The target was a phage XkdN-like protein from Enterococcaceae, or possibly one domain of it, and the binder was a 125-residue nanobody.

Target sequence: MNIKSFMMEVVGDTKEVKLDRFEEPFVIEAISETENDRLKKVHTTKRRSKAGNTVKDLDTDKYGDALLARCVKTPDLQDAELQGYYKTEGSATDTLKAMLLAGEYANLTKEVLELNGFNESEDELKEEVKD

Starting nanobody: QVQLQESGGGLVQPGGSLRLSCAASGFTISTRAMGWFRQAPGKEREFVAASIQRLGATNYADSVKGRFTISTDNAKNTVYLQMNSLNSGDTAVYYCAAGGGVVLKVSRPEYYAYWGQGTQVTVSS

Co-folded model of the target and the binder:
Amino acid sequence: MNIKSFMMEVVGDTKEVKLDRFEEPFVIEAISETENDRLKKVHTTKRRSKAGNTVKDLDTDKYGDALLARCVKTPDLQDAELQGYYKTEGSATDTLKAMLLAGEYANLTKEVLELNGFNESEDELKEEVKD
Amino acid sequence: QVQLQESGGGLVQPGGSLRLSCAASGFTISTRAMGWFRQAPGKEREFVAASIQRLGATNYADSVKGRFTISTDNAKNTVYLQMNSLNSGDTAVYYCAAGGGVVLKVSRPEYYAYWGQGTQVTVSS
């Protein structure tokens, strides 16, 4: 076993997503598990059950919004001019929500989940439901 | 054919416990959001709990936190809802639901593609 063969730069896949209202496509990227774990931790709260066990609650709505905004490479959601146009200064997630129609947001979310391996593509889902 | 079949409902006294089961066929539960919803007569269907294994996430409605536990058994392709400290407000038909994949808006029933027929839970007063 050659340990150096496992020493690779972590570069996530990218994909263009064309949304018809925009002249340029959005570009999304996959993220490392280290970054995914960081996003989950930010949106996880801890509580104790009545039995005394520690329970972790992930806010999947907020995690989902953060994941989507983090995975959008183009446009740069941190751009001050873009945030100013949508009046969402300081928030990449609010900027993305302000930019998109609900269906566009849902479509981009689907693409991000597929690119990061959380969901199968439509072809994989069709094969899963076959007899 | 995709199917969800609930079982384990019944009549129980206040303070009692029940365990609901949801056996899935036609898909693998580990790849999809699995949820429990309930509907009392004359009320809207409401979210109870969800498990999204690909995210390592479980979510609960505030009204059931600390009393209900969702769990899964991948070998049996089955989702469970352990319900403890039941009260009359828990009386409802309980439905198992599955997403087409991961679901991030877990409390929204419109994001779940497949539904079981339901199992009645009745908590006597």
């Amino acid at each position: 076993m050659n340990i150096k063969s496992f020493m690779m730069e972590v570069v996530g896949d990218t994909k263009e997503v064309k949304l018809d209202r925009f002249e340029e496509p959005f570009v999304i990227e996959a993220i490392s598990e280290t970054e995914n774990d960081r996003l989950k931790k930010v949106h996880t709260t801890k509580r104790r059950s009545k039995a005394g066990n520690t329970v972790k609650d992930l806010d999947t709505d907020k995690y989902g919004d953060a994941l989507l905004a983090r995975c959008v490479k183009t446009p740069d959601l941190q751009d001050a001019e873009l945030q100013g146009y949508y009046k969402t200064e300081g928030s990449a997630t609010d900027t993305l929500k302000a930019m998109l129609l609900a269906g566009e947001y849902a479509n981009l979310t689907k693409e991000v989940l597929e690119l990061n391996g959380f969901n199968e593509s439509e072809d994989e889902l069709k094969e899963e439901v076959k007899d | 054919q995709v199917q969800l079949q609930e079982s384990g409902g019944g009549l129980v006294q206040p303070g009692g416990s029940l365990r609901l089961s949801c056996a899935a066929s036609g898909f693998t539960i580990s790849t999809r959001a699995m949820g429990w919803f309930r509907q009392a007569p004359g009320k809207e269907r409401e979210f109870v709990a969800a498990s999204i294994q690909r995210l390592g996430a479980t979510n609960y409605a505030d009204s059931v936190k600390g009393r209900f536990t969702i769990s899964t058994d991948n070998a049996k392709n089955t989702v469970y809802l352990q319900m403890n400290s039941l009260n009359s407000g828990d009386t409802a038909v309980y439905y198992c639901a599955a997403g087409g994949g991961v679901v991030l808006k877990v409390s929204r029933p419109e994001y779940y593609a497949y539904w079981g027929q339901g199992t009645q839970v009745t908590v006597s007063s």

The target's site combined a strand around Leu58, hydrophobic side chains including Tyr63, Leu113 and Phe118, and an acidic C-terminal stretch. Numbering runs sequentially along each chain, with no antibody scheme. All structures and binding changes were computed, and none was checked by measurement. Each variant was made from the best design so far, called the reference, and compared with it.

## Variant 1

N59D/L104F altered CDR2's Asn59, which hydrogen-bonded to the target's Leu58 backbone, and CDR3's Leu104, which lay against target Tyr63, Gly64 and Leu113. The pair seemed to lower predicted affinity. No reliable pose emerged, leaving the cause unclear.

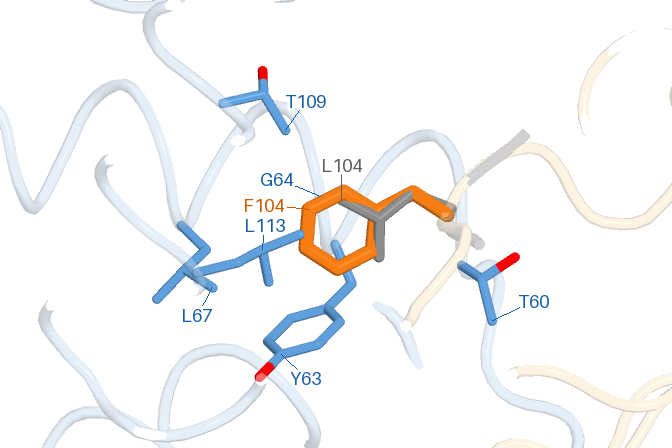
L104F is shown with the old side chain gray, the new one orange, and target residues including Tyr63 and Leu113 blue. Only one of the repeated predictions is pictured each time, with dashes for its possible hydrogen bonds; the text counts only contacts that most of the models share.

## Variant 2

G100V/L104N replaced the same leucine along with Gly100, which grazed target Leu125. Once mutated, the binder was predicted to grip far more loosely. It could not be placed confidently, but a polar amide may have suited the leucine's hydrophobic surroundings poorly.

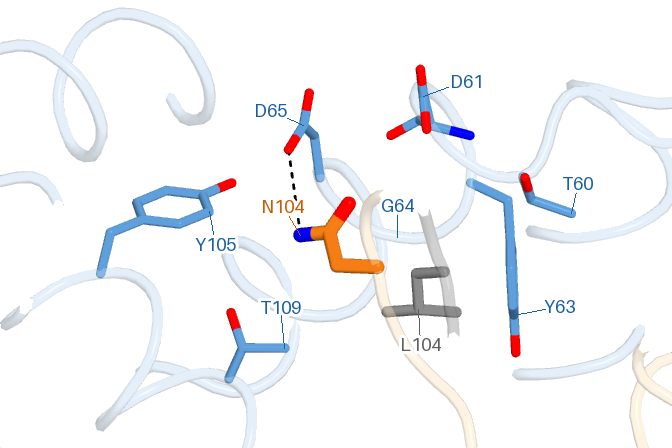
L104N is shown near target Thr60, Tyr63 and Gly64.

## Variant 3

T28K/T31R changed two CDR1 threonines that hydrogen-bonded to target Glu128, Thr28 through its backbone. The prediction was a roughly neutral change, and the reference stayed. Lys28 kept the backbone bond, while Arg31 formed a salt bridge with target Glu120, perhaps trading one polar contact for another of similar worth.

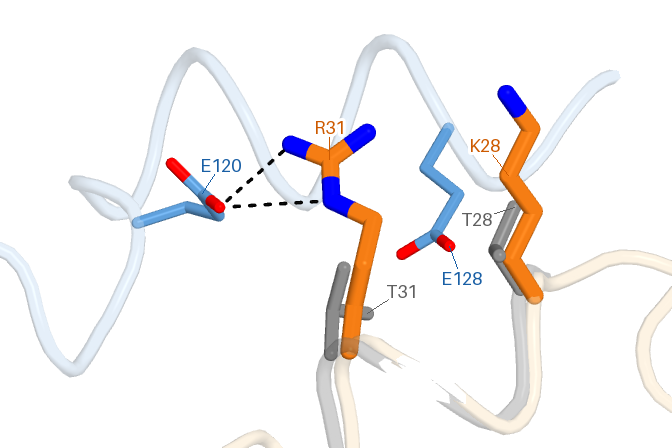
T28K/T31R is shown with target Glu120 and Glu128.

## Variant 4

R32Y/L55G removed Arg32, salt-bridged to target Glu128, and CDR2's Leu55, which rested on target Tyr63 and Phe118. This yielded a binder predicted to hold far less firmly. There was no dependable pose, though losing both a charge pair and hydrophobic packing was a plausible cause.

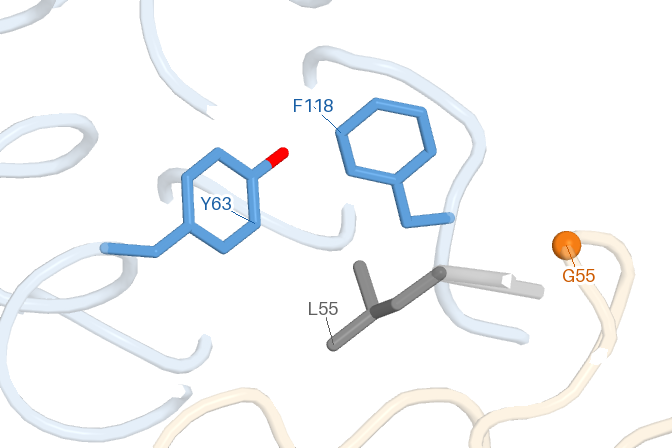
L55G is shown beside target Tyr63 and Phe118.

## Variant 5

T58V/N59D changed Thr58, which brushed target Asp57, and Asn59, bonded to the target's Leu58 backbone. Predicted affinity appeared to fall. Val58 only skimmed target Leu58, and Asp59 bonded to target Thr60 instead; the binder's Ala57 packing and Thr31 hydrogen bond also went. Aspartate's side chain cannot donate a hydrogen bond as asparagine's does, which may have loosened CDR2 from the strand.

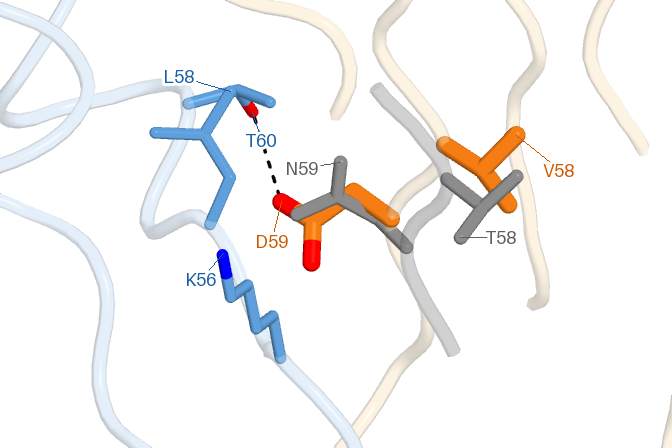
T58V/N59D is shown with target Lys56, Leu58 and Thr60.

## Variant 6

R32I/G101D replaced the arginine paired with target Glu128 and a CDR3 glycine that lightly touched target Asn119. With both in place, the modelled grip was much looser. No pose was trustworthy, but making the binder more negative probably sat badly with this acidic stretch.

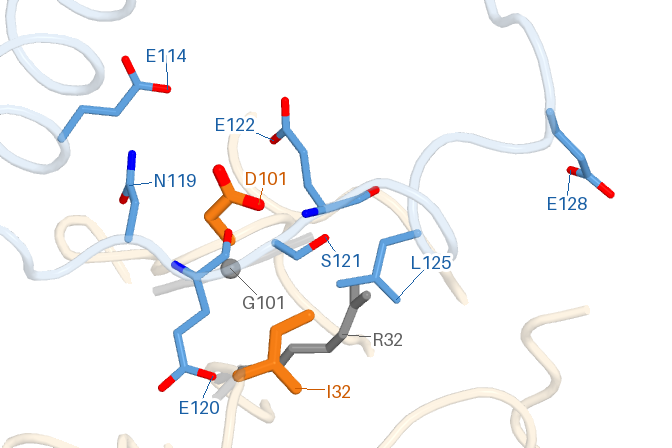
R32I/G101D is shown near target Asn119, Glu120 and Glu128.

## Variant 7

L55G/K105F took Leu55 from its aromatic partners and replaced Lys105, which lay along target Asp61 and paired with target Asp65. The result was computed to be a much worse binder. No convincing pose was found; lost leucine packing was again a suspect, though inseparable from the second mutation.

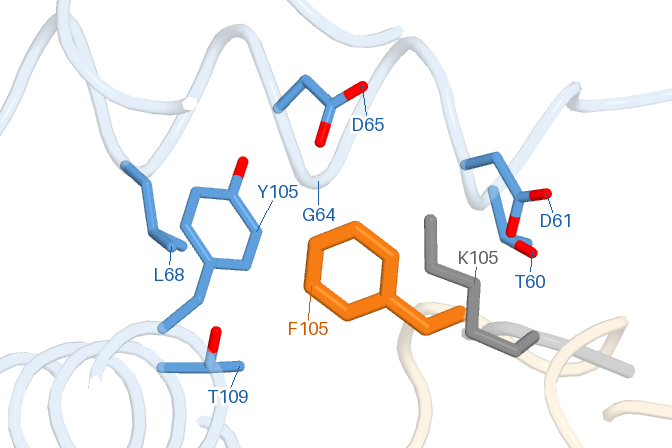
K105F is shown near target Asp61, Asp65 and Leu68.

## Variant 8

T31L/N59Y exchanged the side chains that hydrogen-bonded to target Glu128 and the target's Leu58 backbone. It gave a far weaker predicted hold. The pose was uncertain, but the larger replacements may have been unable to reproduce those bonds.

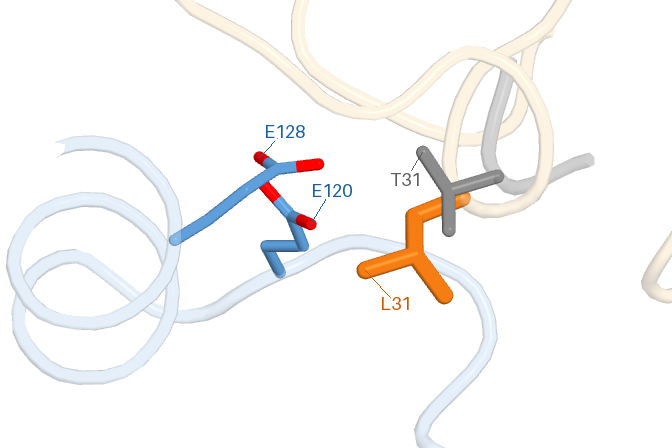
T31L is shown with target Glu120 and Glu128.

## Variant 9

L55N/L104A changed both leucines that touched target Tyr63. This seemed to leave computed affinity much lower. Without a reliable pose, the simplest inference was that an amide and a methyl group covered too little hydrophobic surface.

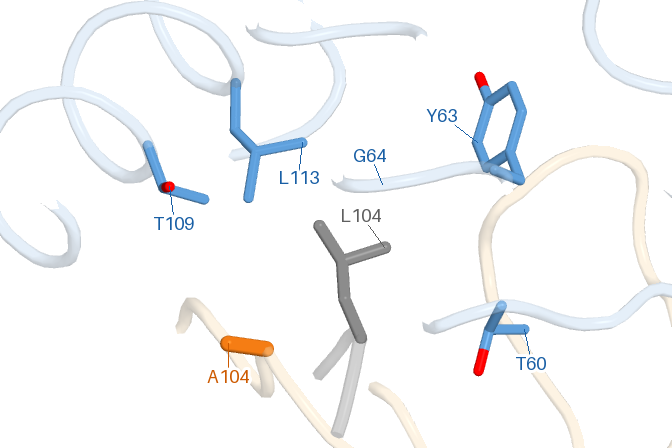
L104A is overlaid on the reference pose, near target Tyr63, Gly64 and Leu113.

## Variant 10

R54K/G99A changed CDR2's Arg54, which bonded to the target's Phe118 backbone and paired with target Glu120, and CDR3's Gly99, which had no lasting contact. The binder was then predicted to grip more tightly, and it became the reference.

Lys54 only grazed target Gly117 and Phe118, and Ala99 made no steady contact. Elsewhere, Thr58 gained hydrogen bonds to the target backbone at Lys56 and Leu58, and Asn59 gained one to target Asp57, while the binder's Thr31 bond and its Arg32 and Lys105 salt bridges were lost. CDR2 may have settled closer to the strand, though neither mutation could be credited alone.

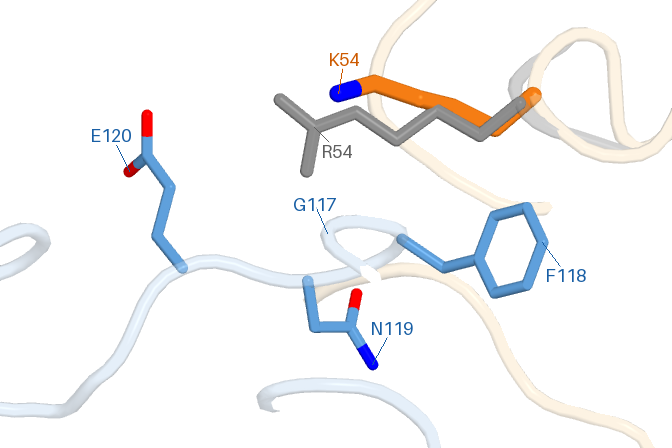
R54K is shown with target Gly117, Phe118 and Glu120.

## Variant 11

A33S/S107A altered CDR1 and CDR3 residues that made no persistent target contact. It yielded a firmer predicted grip and was carried forward as the reference.

Neither new residue engaged the target. However, Val2 now met target Val129 and Thr28 gained bonds to target Glu128, while Leu104 lost its packing against target Tyr63 and Gly64. The benefit was presumably indirect, perhaps through loop positioning.

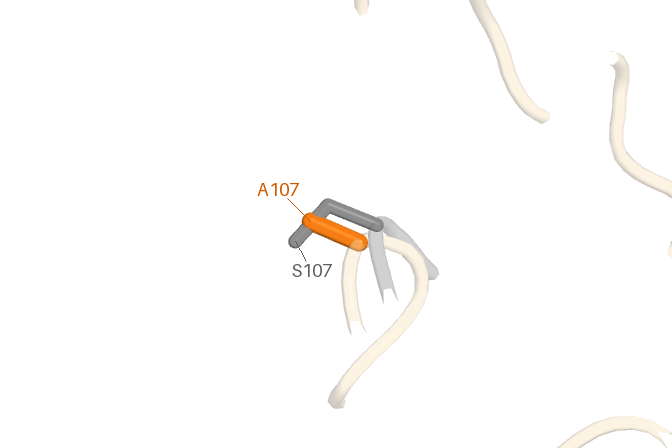
S107A is shown with no target residue close enough to draw.

## Variant 12

K54T/L55D replaced two neighbors that both now leaned on target Phe118. Affinity appeared far lower in the prediction. No confident placement resulted, but burying a carboxylate against aromatic rings would probably have been costly.

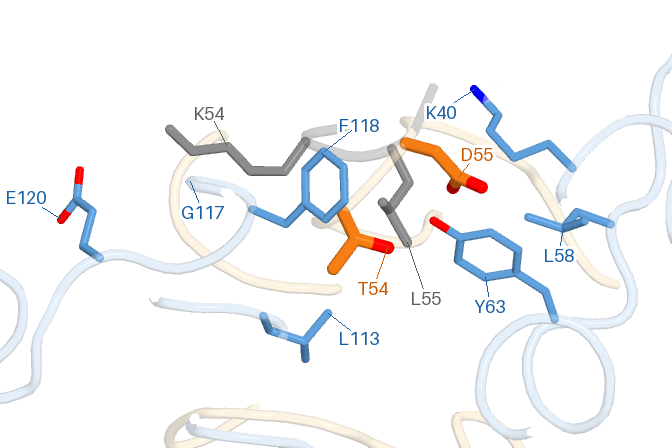
K54T/L55D is overlaid on the reference pose, near target Lys40, Tyr63 and Phe118.

## Variant 13

G101S/L104F changed Gly101, which skimmed target Asn119 and Leu125, and Leu104, now against target Thr60 and Leu113. Once these were made, the expected grip was much looser. Phe104 reached target Tyr63, Gly64, Thr109 and Leu113, but the binder's Val2, Thr28 and Thr31 lost contacts with the C-terminal stretch. Added bulk may have shifted the binder at that region's expense.

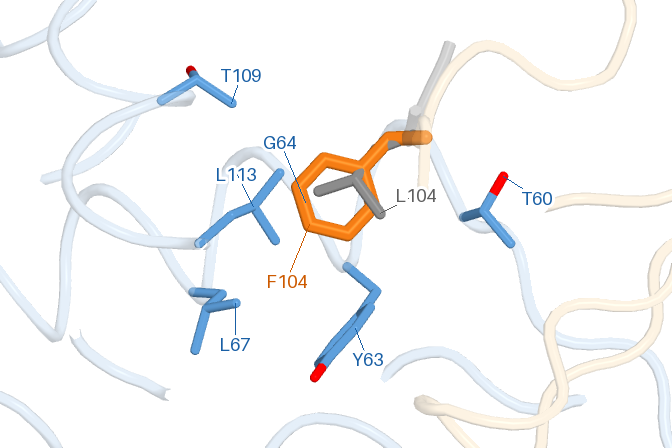
L104F is shown among target Tyr63, Thr109 and Leu113.

## Variant 14

T58Y/N59Y replaced the two residues hydrogen-bonded to target Lys56, Asp57 and Leu58. The calculation marked it as a much poorer binder. Tyr58 kept its backbone bond and Tyr59 lay across target Asp57, Leu58 and Asp59, but the side-chain bonds vanished, as did packing by the binder's Tyr60. Aromatic contact apparently could not replace those bonds.

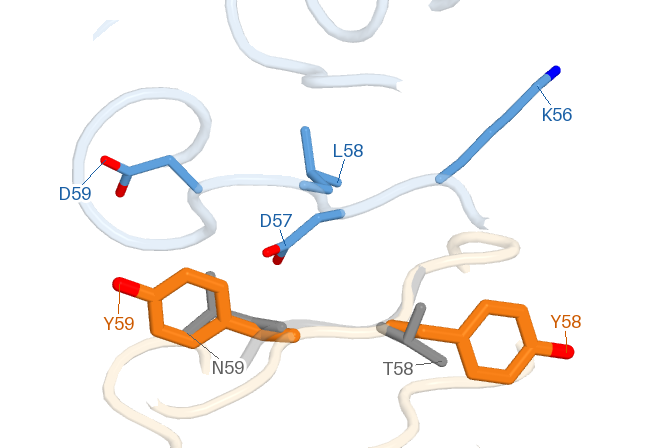
T58Y/N59Y is shown along target Lys56 to Asp59.

## Variant 15

K54N/T58W changed Lys54, resting on target Phe118, and Thr58, bonded to target Lys56 and Leu58. It produced a binder modelled to hold far less firmly. Asn54 bonded to the target's Phe118 backbone, but Trp58 lost the bond to target Lys56, and the binder's Val2 and Thr28 contacts disappeared. Losing threonine's small, hydroxyl-bearing side chain may again have mattered.

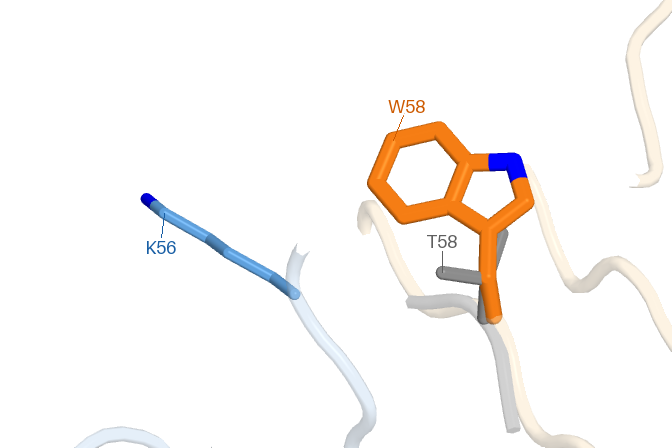
T58W is shown beside target Lys56.

## Variant 16

L104I/Y114F altered the leucine against target Thr60 and Leu113, and a CDR3 tyrosine that brushed target Val129. The pair seemed to reduce predicted affinity greatly. Ile104 kept the leucine's contacts and added target Gly64, and the binder's Asn59 and Val102 gained packing. Phe114 had no steady contact, however, and Val2, Thr28 and Thr31 lost contacts with the target's C-terminal stretch, which may have outweighed the gains.

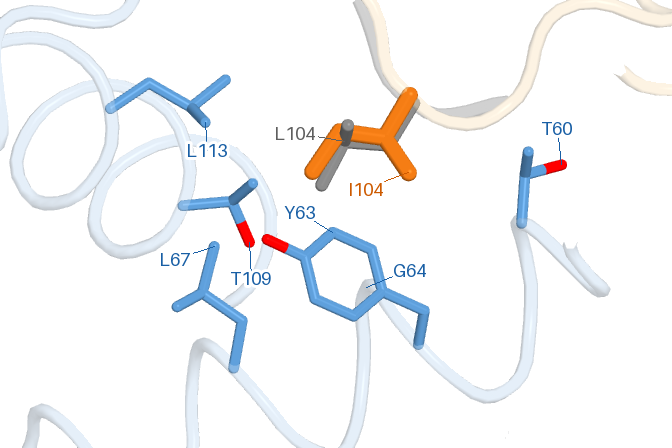
L104I is shown with target Thr60, Gly64 and Leu113.

## Variant 17

G101D/V106D changed Gly101, close to target Asn119 and Leu125, and Val106, which just reached target Thr60. With these mutations, the predicted grip was far looser. No pose was secure, though repulsion from the target's nearby carboxylates was a reasonable explanation.

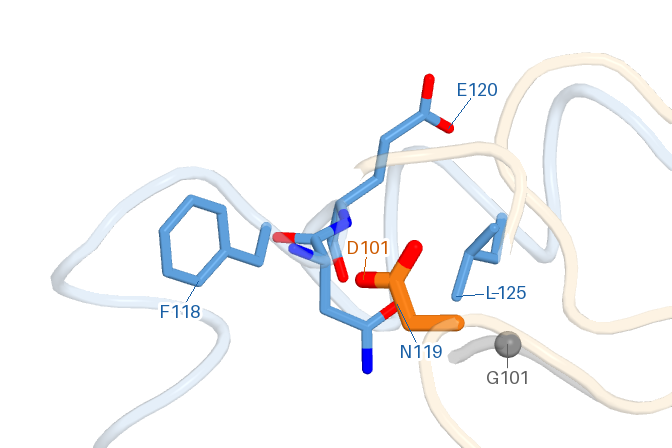
G101D is overlaid on the reference pose, near target Asn119, Glu120 and Leu125.

## The final design

The best design was variant 11, carrying A33S/R54K/G99A/S107A. It was predicted to bind far better than the start, and its interface was modelled with moderate confidence.

Final sequence: QVQLQESGGGLVQPGGSLRLSCAASGFTISTRSMGWFRQAPGKEREFVAASIQKLGATNYADSVKGRFTISTDNAKNTVYLQMNSLNSGDTAVYYCAAAGGVVLKVARPEYYAYWGQGTQVTVSS

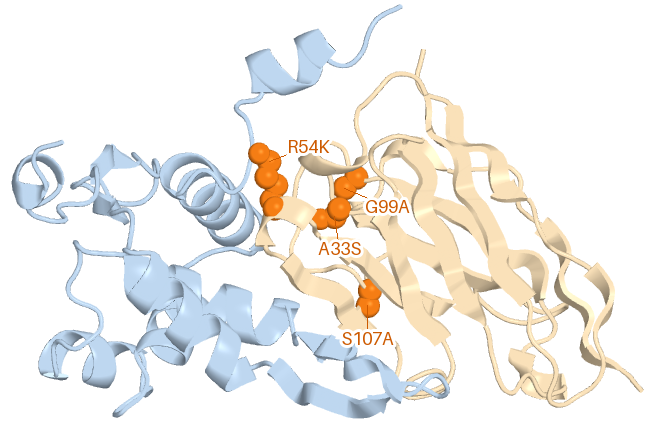
The final complex is shown with the target pale blue, the binder pale orange and the mutated side chains as orange spheres.

The predictions favored leucines at binder positions 55 and 104, the first against target Tyr63 and Phe118 and the second against target Thr60 and Leu113. They also favored compact hydrogen-bonding side chains, Thr58 and Asn59, along the target's strand. In the final model, the binder's Thr28, Thr31 and Arg32 all engaged target Glu128, although the last two contacts had lapsed in variant 10; basic residues were tolerated at 28 and 31. Lys54 with Ala99, and Ser33 with Ala107, were preferred as pairs, apparently through contacts gained elsewhere.

Because mutations always came in pairs, single-position preferences remained inferences. On that basis, the predictions argued against new acidic residues at the interface, replacing either leucine, aromatic side chains at 58 and 59, and enlarging Gly101. Extra local packing was not favored when it came with lost contacts along the target's C-terminal stretch.